Scientist: The target is a KTSC domain-containing protein from Tumebacillus: MDWMSDLEARLQARELFQISIDGQIYTVDARGAEITFTNAYGRTDTFSTPDHLQTALQSRFESPVIALI

The starting design is a 94-residue minibinder: MSIEEEFRELVRRLGEELGEDLARLLEIIFRYEAEERGPEFAARLLVAQLEAAGNDPRKIIKVLKNIYKELVEVHGVRDPEAERLLERFARKYQ

Modelled complex:
Amino acid sequence: MDWMSDLEARLQARELFQISIDGQIYTVDARGAEITFTNAYGRTDTFSTPDHLQTALQSRFESPVIALI
Amino acid sequence: MSIEEEFRELVRRLGEELGEDLARLLEIIFRYEAEERGPEFAARLLVAQLEAAGNDPRKIIKVLKNIYKELVEVHGVRDPEAERLLERFARKYQ
């Protein structure tokens, strides 16, 4: 799962970036104390660690077409 | 080469491999995305997603349907040509 390693690297670098999951765009903001994960409709989930976000993504999506932007 | 040039080249190649309906659909979707988010972001999104999908038409269909759904639901887009092209392309590769 190469995209998961790339995602981890950006989260550890505390970046602000976009990720497209099956064509739907999410904004990931890891610059603050918590990581925010905001969908195109403006709904934001918060996670205290990179591991919590990654686990949530694995449980939400089965075999996704993912691109970090 | 710019990301927009990469997008145009990718559209040409996919049109040759998978048909002109796909090429036309990608141009329509690009224009809407470029209006909402700027042409550079639109190209980066589409190139990255299409590369992640590879030349697999089922994955491309999934991605493009969801991109268009977001354009409809979030941005109020309504484009009968894009809808017809999505339906035709999906039917071709079922």

Where do they meet?

Colleague: Mainly binder helices 3 and 4 cover a patch of target strands, including Q18, S20, Q24 and I25, and loops, including D22, G23, A40, Y41, V65 and I69. Every structure and outcome here is a computed prediction, with nothing measured in a lab.

Scientist: What does V63S do in binder helix 4?

Colleague: It is predicted to weaken binding. Valine rests against target D22 and V65, and small, polar serine may fill that space poorly. The mutant cannot be placed reliably, so its contacts are unknown.

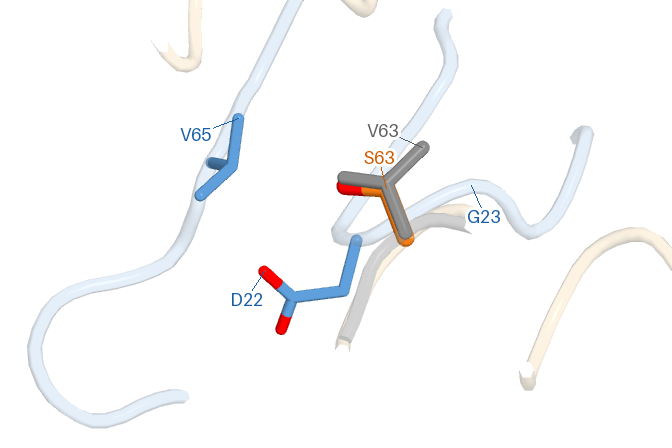
V63S near target D22, G23 and V65, with the old side chain gray, the new one orange and target residues blue. Each close-up shows one of several predicted models, with close polar atoms joined by dashes; only those that persist from model to model count as bonds in the text.

Scientist: And E70S, further along that helix?

Colleague: Predicted affinity is about the same. Glutamate hydrogen-bonds to the target's I25 backbone and touches A40, whereas serine only grazes Q24. That bond seems dispensable here, but the starting design stays the current lead.

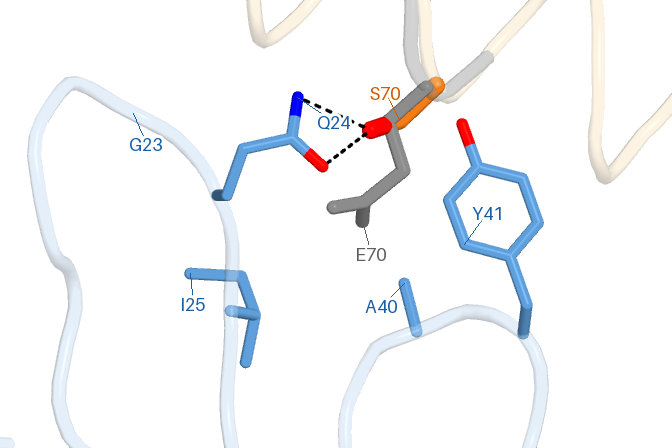
E70S with target Q24, I25 and A40.

Scientist: What about E70R?

Colleague: The modelled interface deteriorates. Arginine lies against target I25 and A40 without the backbone bond, and neighboring contacts shift. Since serine also lacks that bond, arginine's bulk or positive charge is the likelier cause.

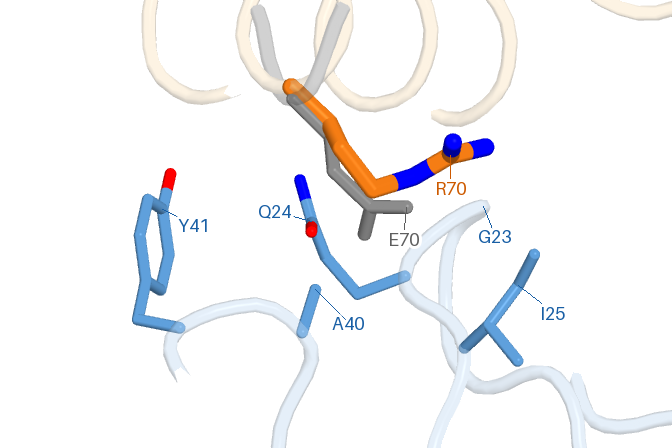
E70R with target Q24, I25 and A40.

Scientist: How does E36V, in helix 2, fare?

Colleague: This mutant is predicted to bind more tightly and becomes the current lead. Neither glutamate nor valine touches the target consistently, so the contacts don't explain the gain.

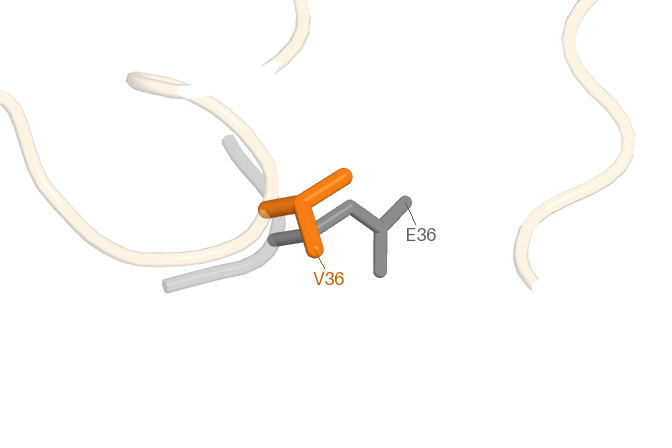
E36V, with no target residue close enough to draw.

Scientist: And L45I, in helix 3?

Colleague: Predicted binding hardly changes, so leucine stays. It reaches target I25 and I69, while isoleucine, branching nearer the backbone, keeps only I69. Binder Q49 also loses bonds to the target backbone, apparently at little cost.

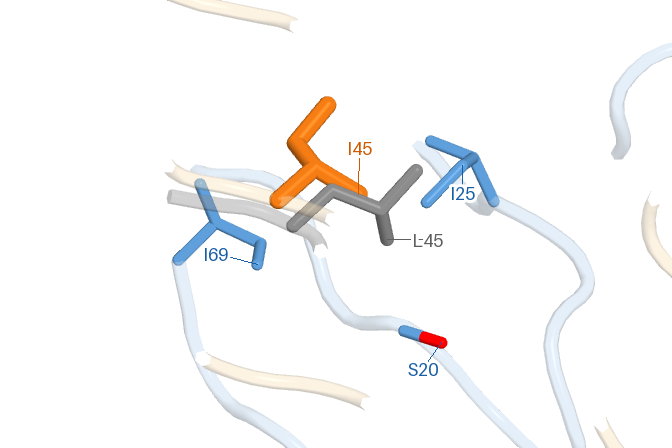
L45I beside target S20, I25 and I69.

Scientist: What happens with A53Q, in the same helix?

Colleague: Predicted affinity decreases sharply. Either residue merely brushes target V65, but binder L45, Q49 and K59 lose contact with target I25, A67 and V65, respectively. The longer side chain may disturb how the helices settle.

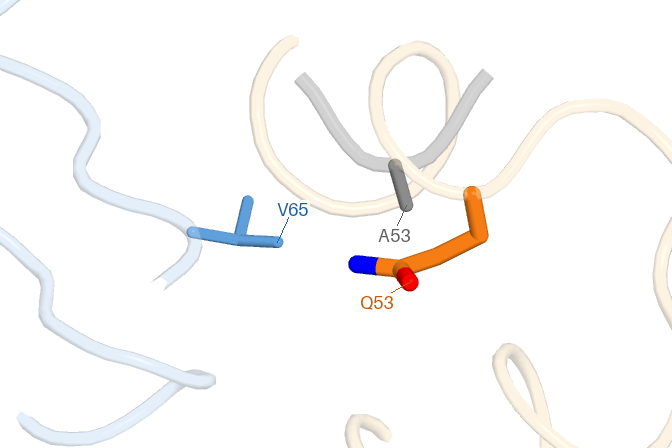
A53Q beside target V65.

Scientist: And next door, A52L?

Colleague: The modelled interface deteriorates badly. Alanine skims target V65 and I66; leucine presses against V65 and A67. Meanwhile binder K59 and V63 lose V65, and Q49 loses A67, suggesting that leucine displaces its neighbors.

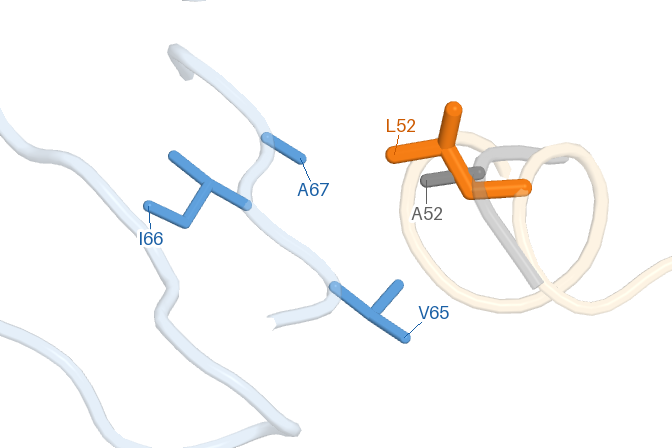
A52L with target V65, I66 and A67.

Scientist: What does K62R do in helix 4?

Colleague: It leaves predicted affinity essentially level, and lysine stays. Both positive side chains form a salt bridge with target D22 and a hydrogen bond to the S63 backbone.

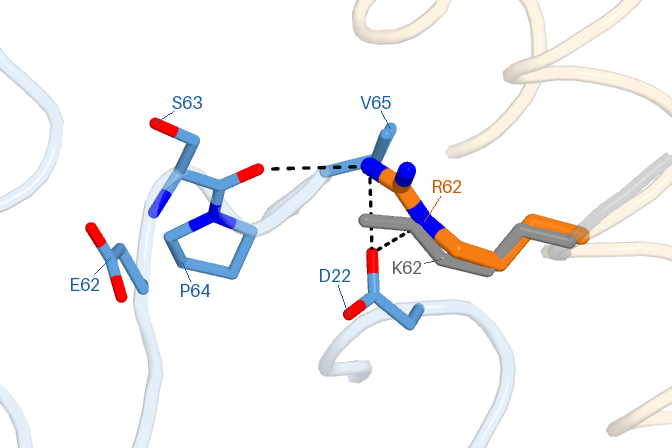
K62R near target D22 and S63.

Scientist: How about Q49Y, in helix 3?

Colleague: That is predicted to weaken binding greatly. Glutamine hydrogen-bonds to the target's S20 side chain and the backbone of S20, G23 and V65. A bulky ring probably cannot fit where that slim amide does, though the mutant's placement is too uncertain to tell.

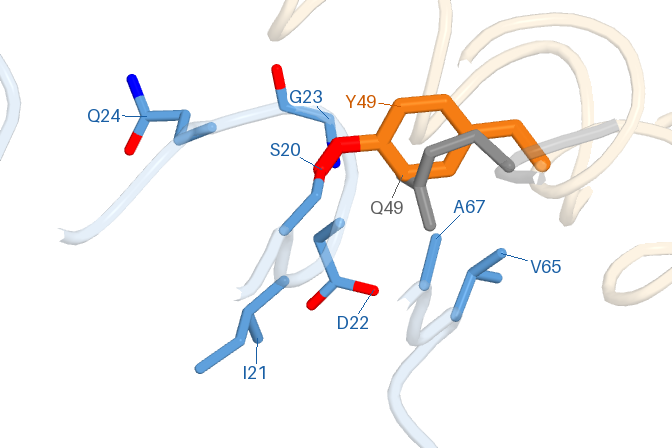
Q49Y among target S20, G23, V65 and A67.

Scientist: And E73S, in helix 4?

Colleague: Predicted affinity decreases. Both residues touch target Y41 and hydrogen-bond to it, so the contacts offer no clear reason. Glutamate's reach or charge may matter.

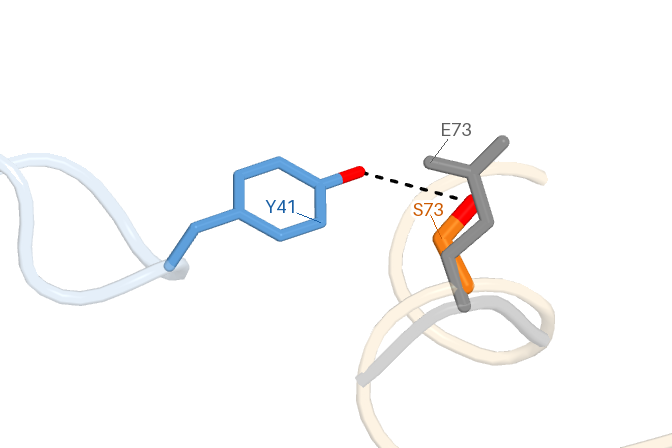
E73S beside target Y41.

Scientist: What comes of K62Q?

Colleague: The mutant is predicted to bind more weakly. Glutamine still meets target D22, but a neutral hydrogen bond replaces the salt bridge, and the S63 backbone bond goes. With arginine tolerated, this points to a preference for positive charge.

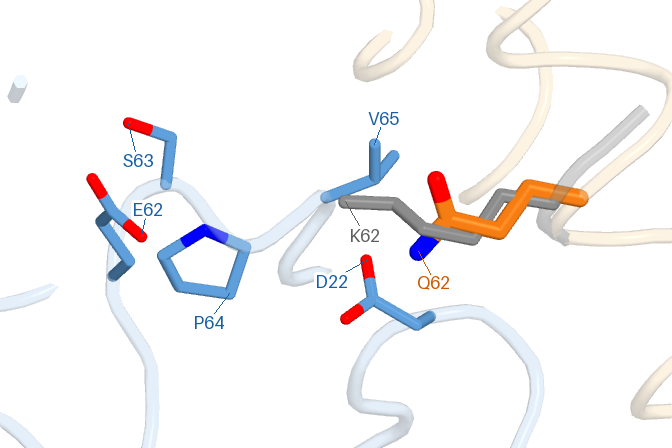
K62Q near target D22 and S63.

Scientist: And I67T, also in helix 4?

Colleague: The modelled interface improves, and I67T joins E36V in the current lead. Isoleucine simply leans on target G23, whereas threonine hydrogen-bonds to its backbone. Glycine leaves its backbone accessible, which plausibly suits a small hydroxyl-bearing partner. The gain comes despite binder Q49 losing its bonds to the S20 and G23 backbone.

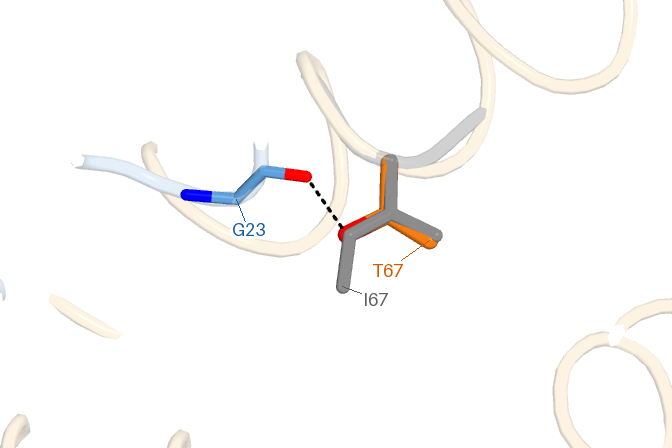
I67T beside target G23.

Scientist: What about F41Y, in binder helix 3?

Colleague: Predicted affinity increases, so this substitution is carried forward too. The ring stays against target I69, and the added hydroxyl hydrogen-bonds to Q18. That likely explains the gain, even though binder K62 loses its bond to target S63.

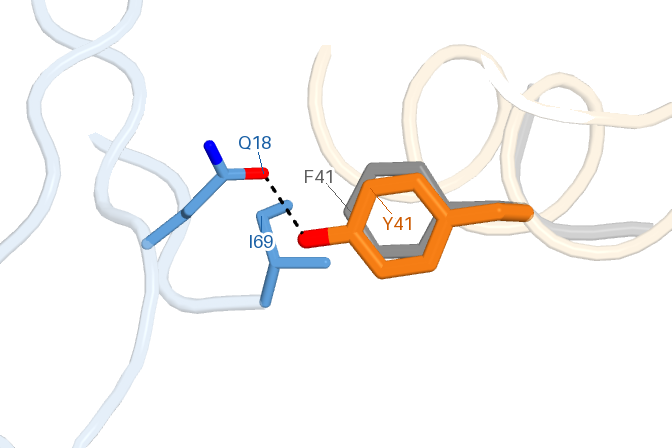
Binder F41Y with target Q18 and I69.

Scientist: How does K62R fare on this background?

Colleague: Predicted binding is about unchanged. Arginine keeps the salt bridge to target D22 and restores the S63 backbone bond, which appears to add little. The current lead keeps lysine.

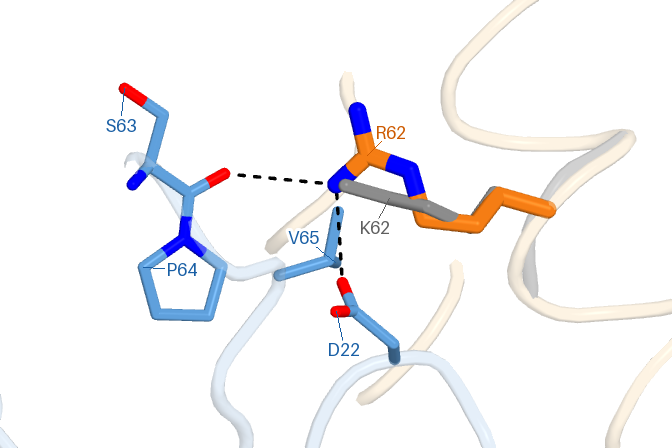
K62R with target D22, S63 and V65.

Scientist: And E70M?

Colleague: It is predicted to weaken binding. Methionine preserves contact with target Q24 and A40 but drops the I25 backbone bond, and binder T67 loses its bond to G23. Taken with serine and arginine earlier, this suggests that a long side chain suits the spot only if it has glutamate's chemistry.

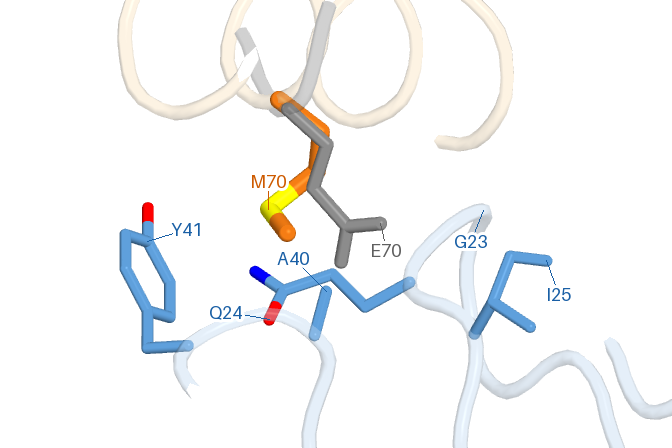
E70M with target G23, Q24, I25 and A40.

Scientist: What does V63L do?

Colleague: The modelled interface deteriorates. Valine now nestles among target D22, G23 and V65, while leucine only grazes D22 and G23. As serine also fares worse, valine's compact, branched shape seems to matter beyond hydrophobicity alone.

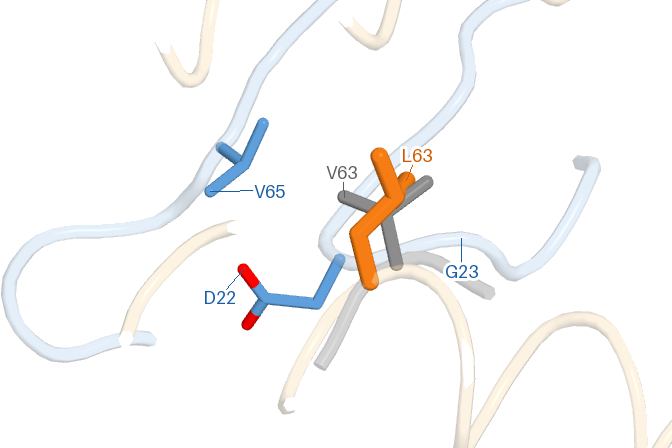
V63L among target D22, G23 and V65.

Scientist: How about K62N?

Colleague: This mutant is predicted to bind far more weakly. Short, neutral asparagine scarcely reaches target D22, the salt bridge disappears, and binder V63 loses contact with G23. Giving up both charge and reach may be why it costs more than glutamine.

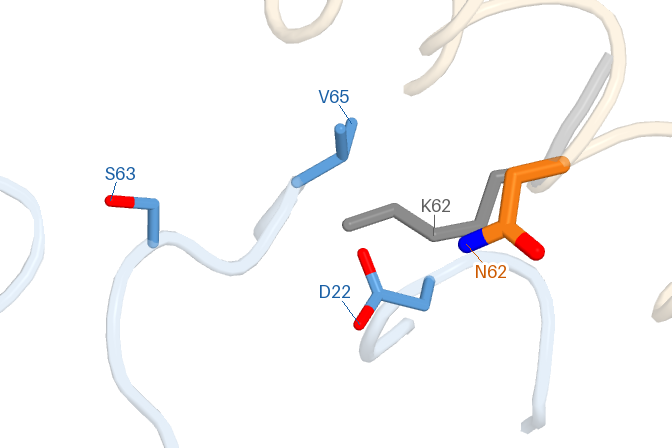
K62N near target D22, S63 and V65.

Scientist: And A48W, in helix 3?

Colleague: Predicted affinity decreases steeply. Alanine lightly brushes target A67 and I69; tryptophan lies against L68 and I69, while binder V63 loses G23. The large ring may unsettle the fit, though these contacts don't fully explain so big a drop.

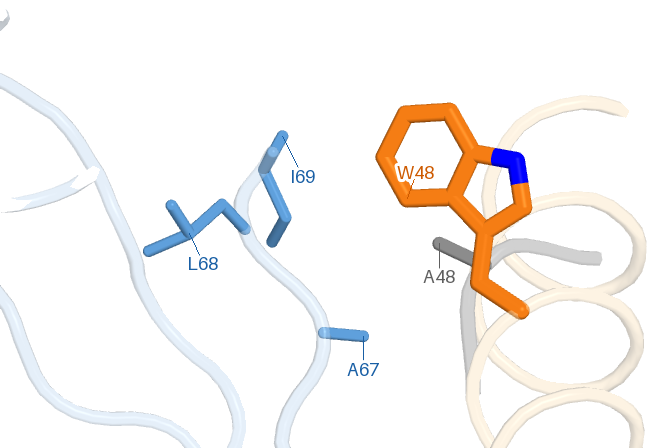
A48W with target A67, L68 and I69.

Scientist: Which design comes out best overall?

Colleague: The one carrying E36V, F41Y and I67T, which has a confidently modelled interface and is predicted to bind far more tightly than the start: MSIEEEFRELVRRLGEELGEDLARLLEIIFRYEAEVRGPEYAARLLVAQLEAAGNDPRKIIKVLKNTYKELVEVHGVRDPEAERLLERFARKYQ

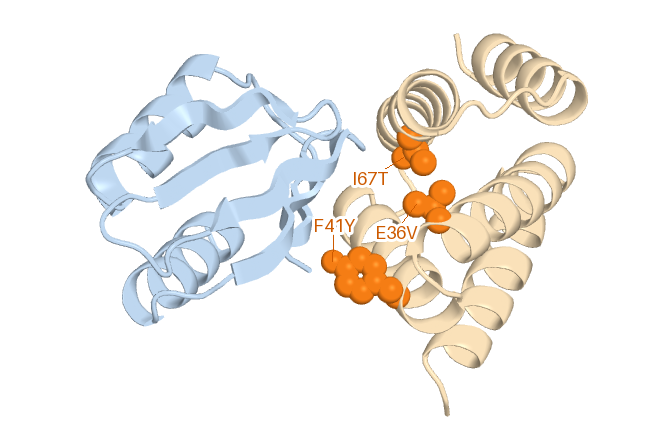
The final complex, with the target pale blue, the binder pale orange and the side chains from E36V, F41Y and I67T as orange spheres.

Scientist: So what does this target want from a binder?

Colleague: On helix 4, the predictions favor a long positive side chain, lysine or arginine, at 62 facing target D22. They favor valine at 63 against target D22, G23 and V65, threonine at 67 for the G23 backbone, and glutamate over serine at 73 beside target Y41. Binder position 70 accepts glutamate or, at least in the starting design, serine.

On helix 3, they favor tyrosine at 41, spanning target Q18 and I69, leucine or isoleucine at 45 against I69, and glutamine at 49 bonding to S20. Away from the contacts, valine is preferred to glutamate at binder position 36, for no evident reason.

They argue against neutral amides at 62, serine or leucine at 63, and arginine or methionine at 70. They also strongly favor keeping the alanines at 48, 52 and 53 and the glutamine at 49: each larger replacement along that stretch is predicted to weaken binding greatly, even when it makes new contacts of its own.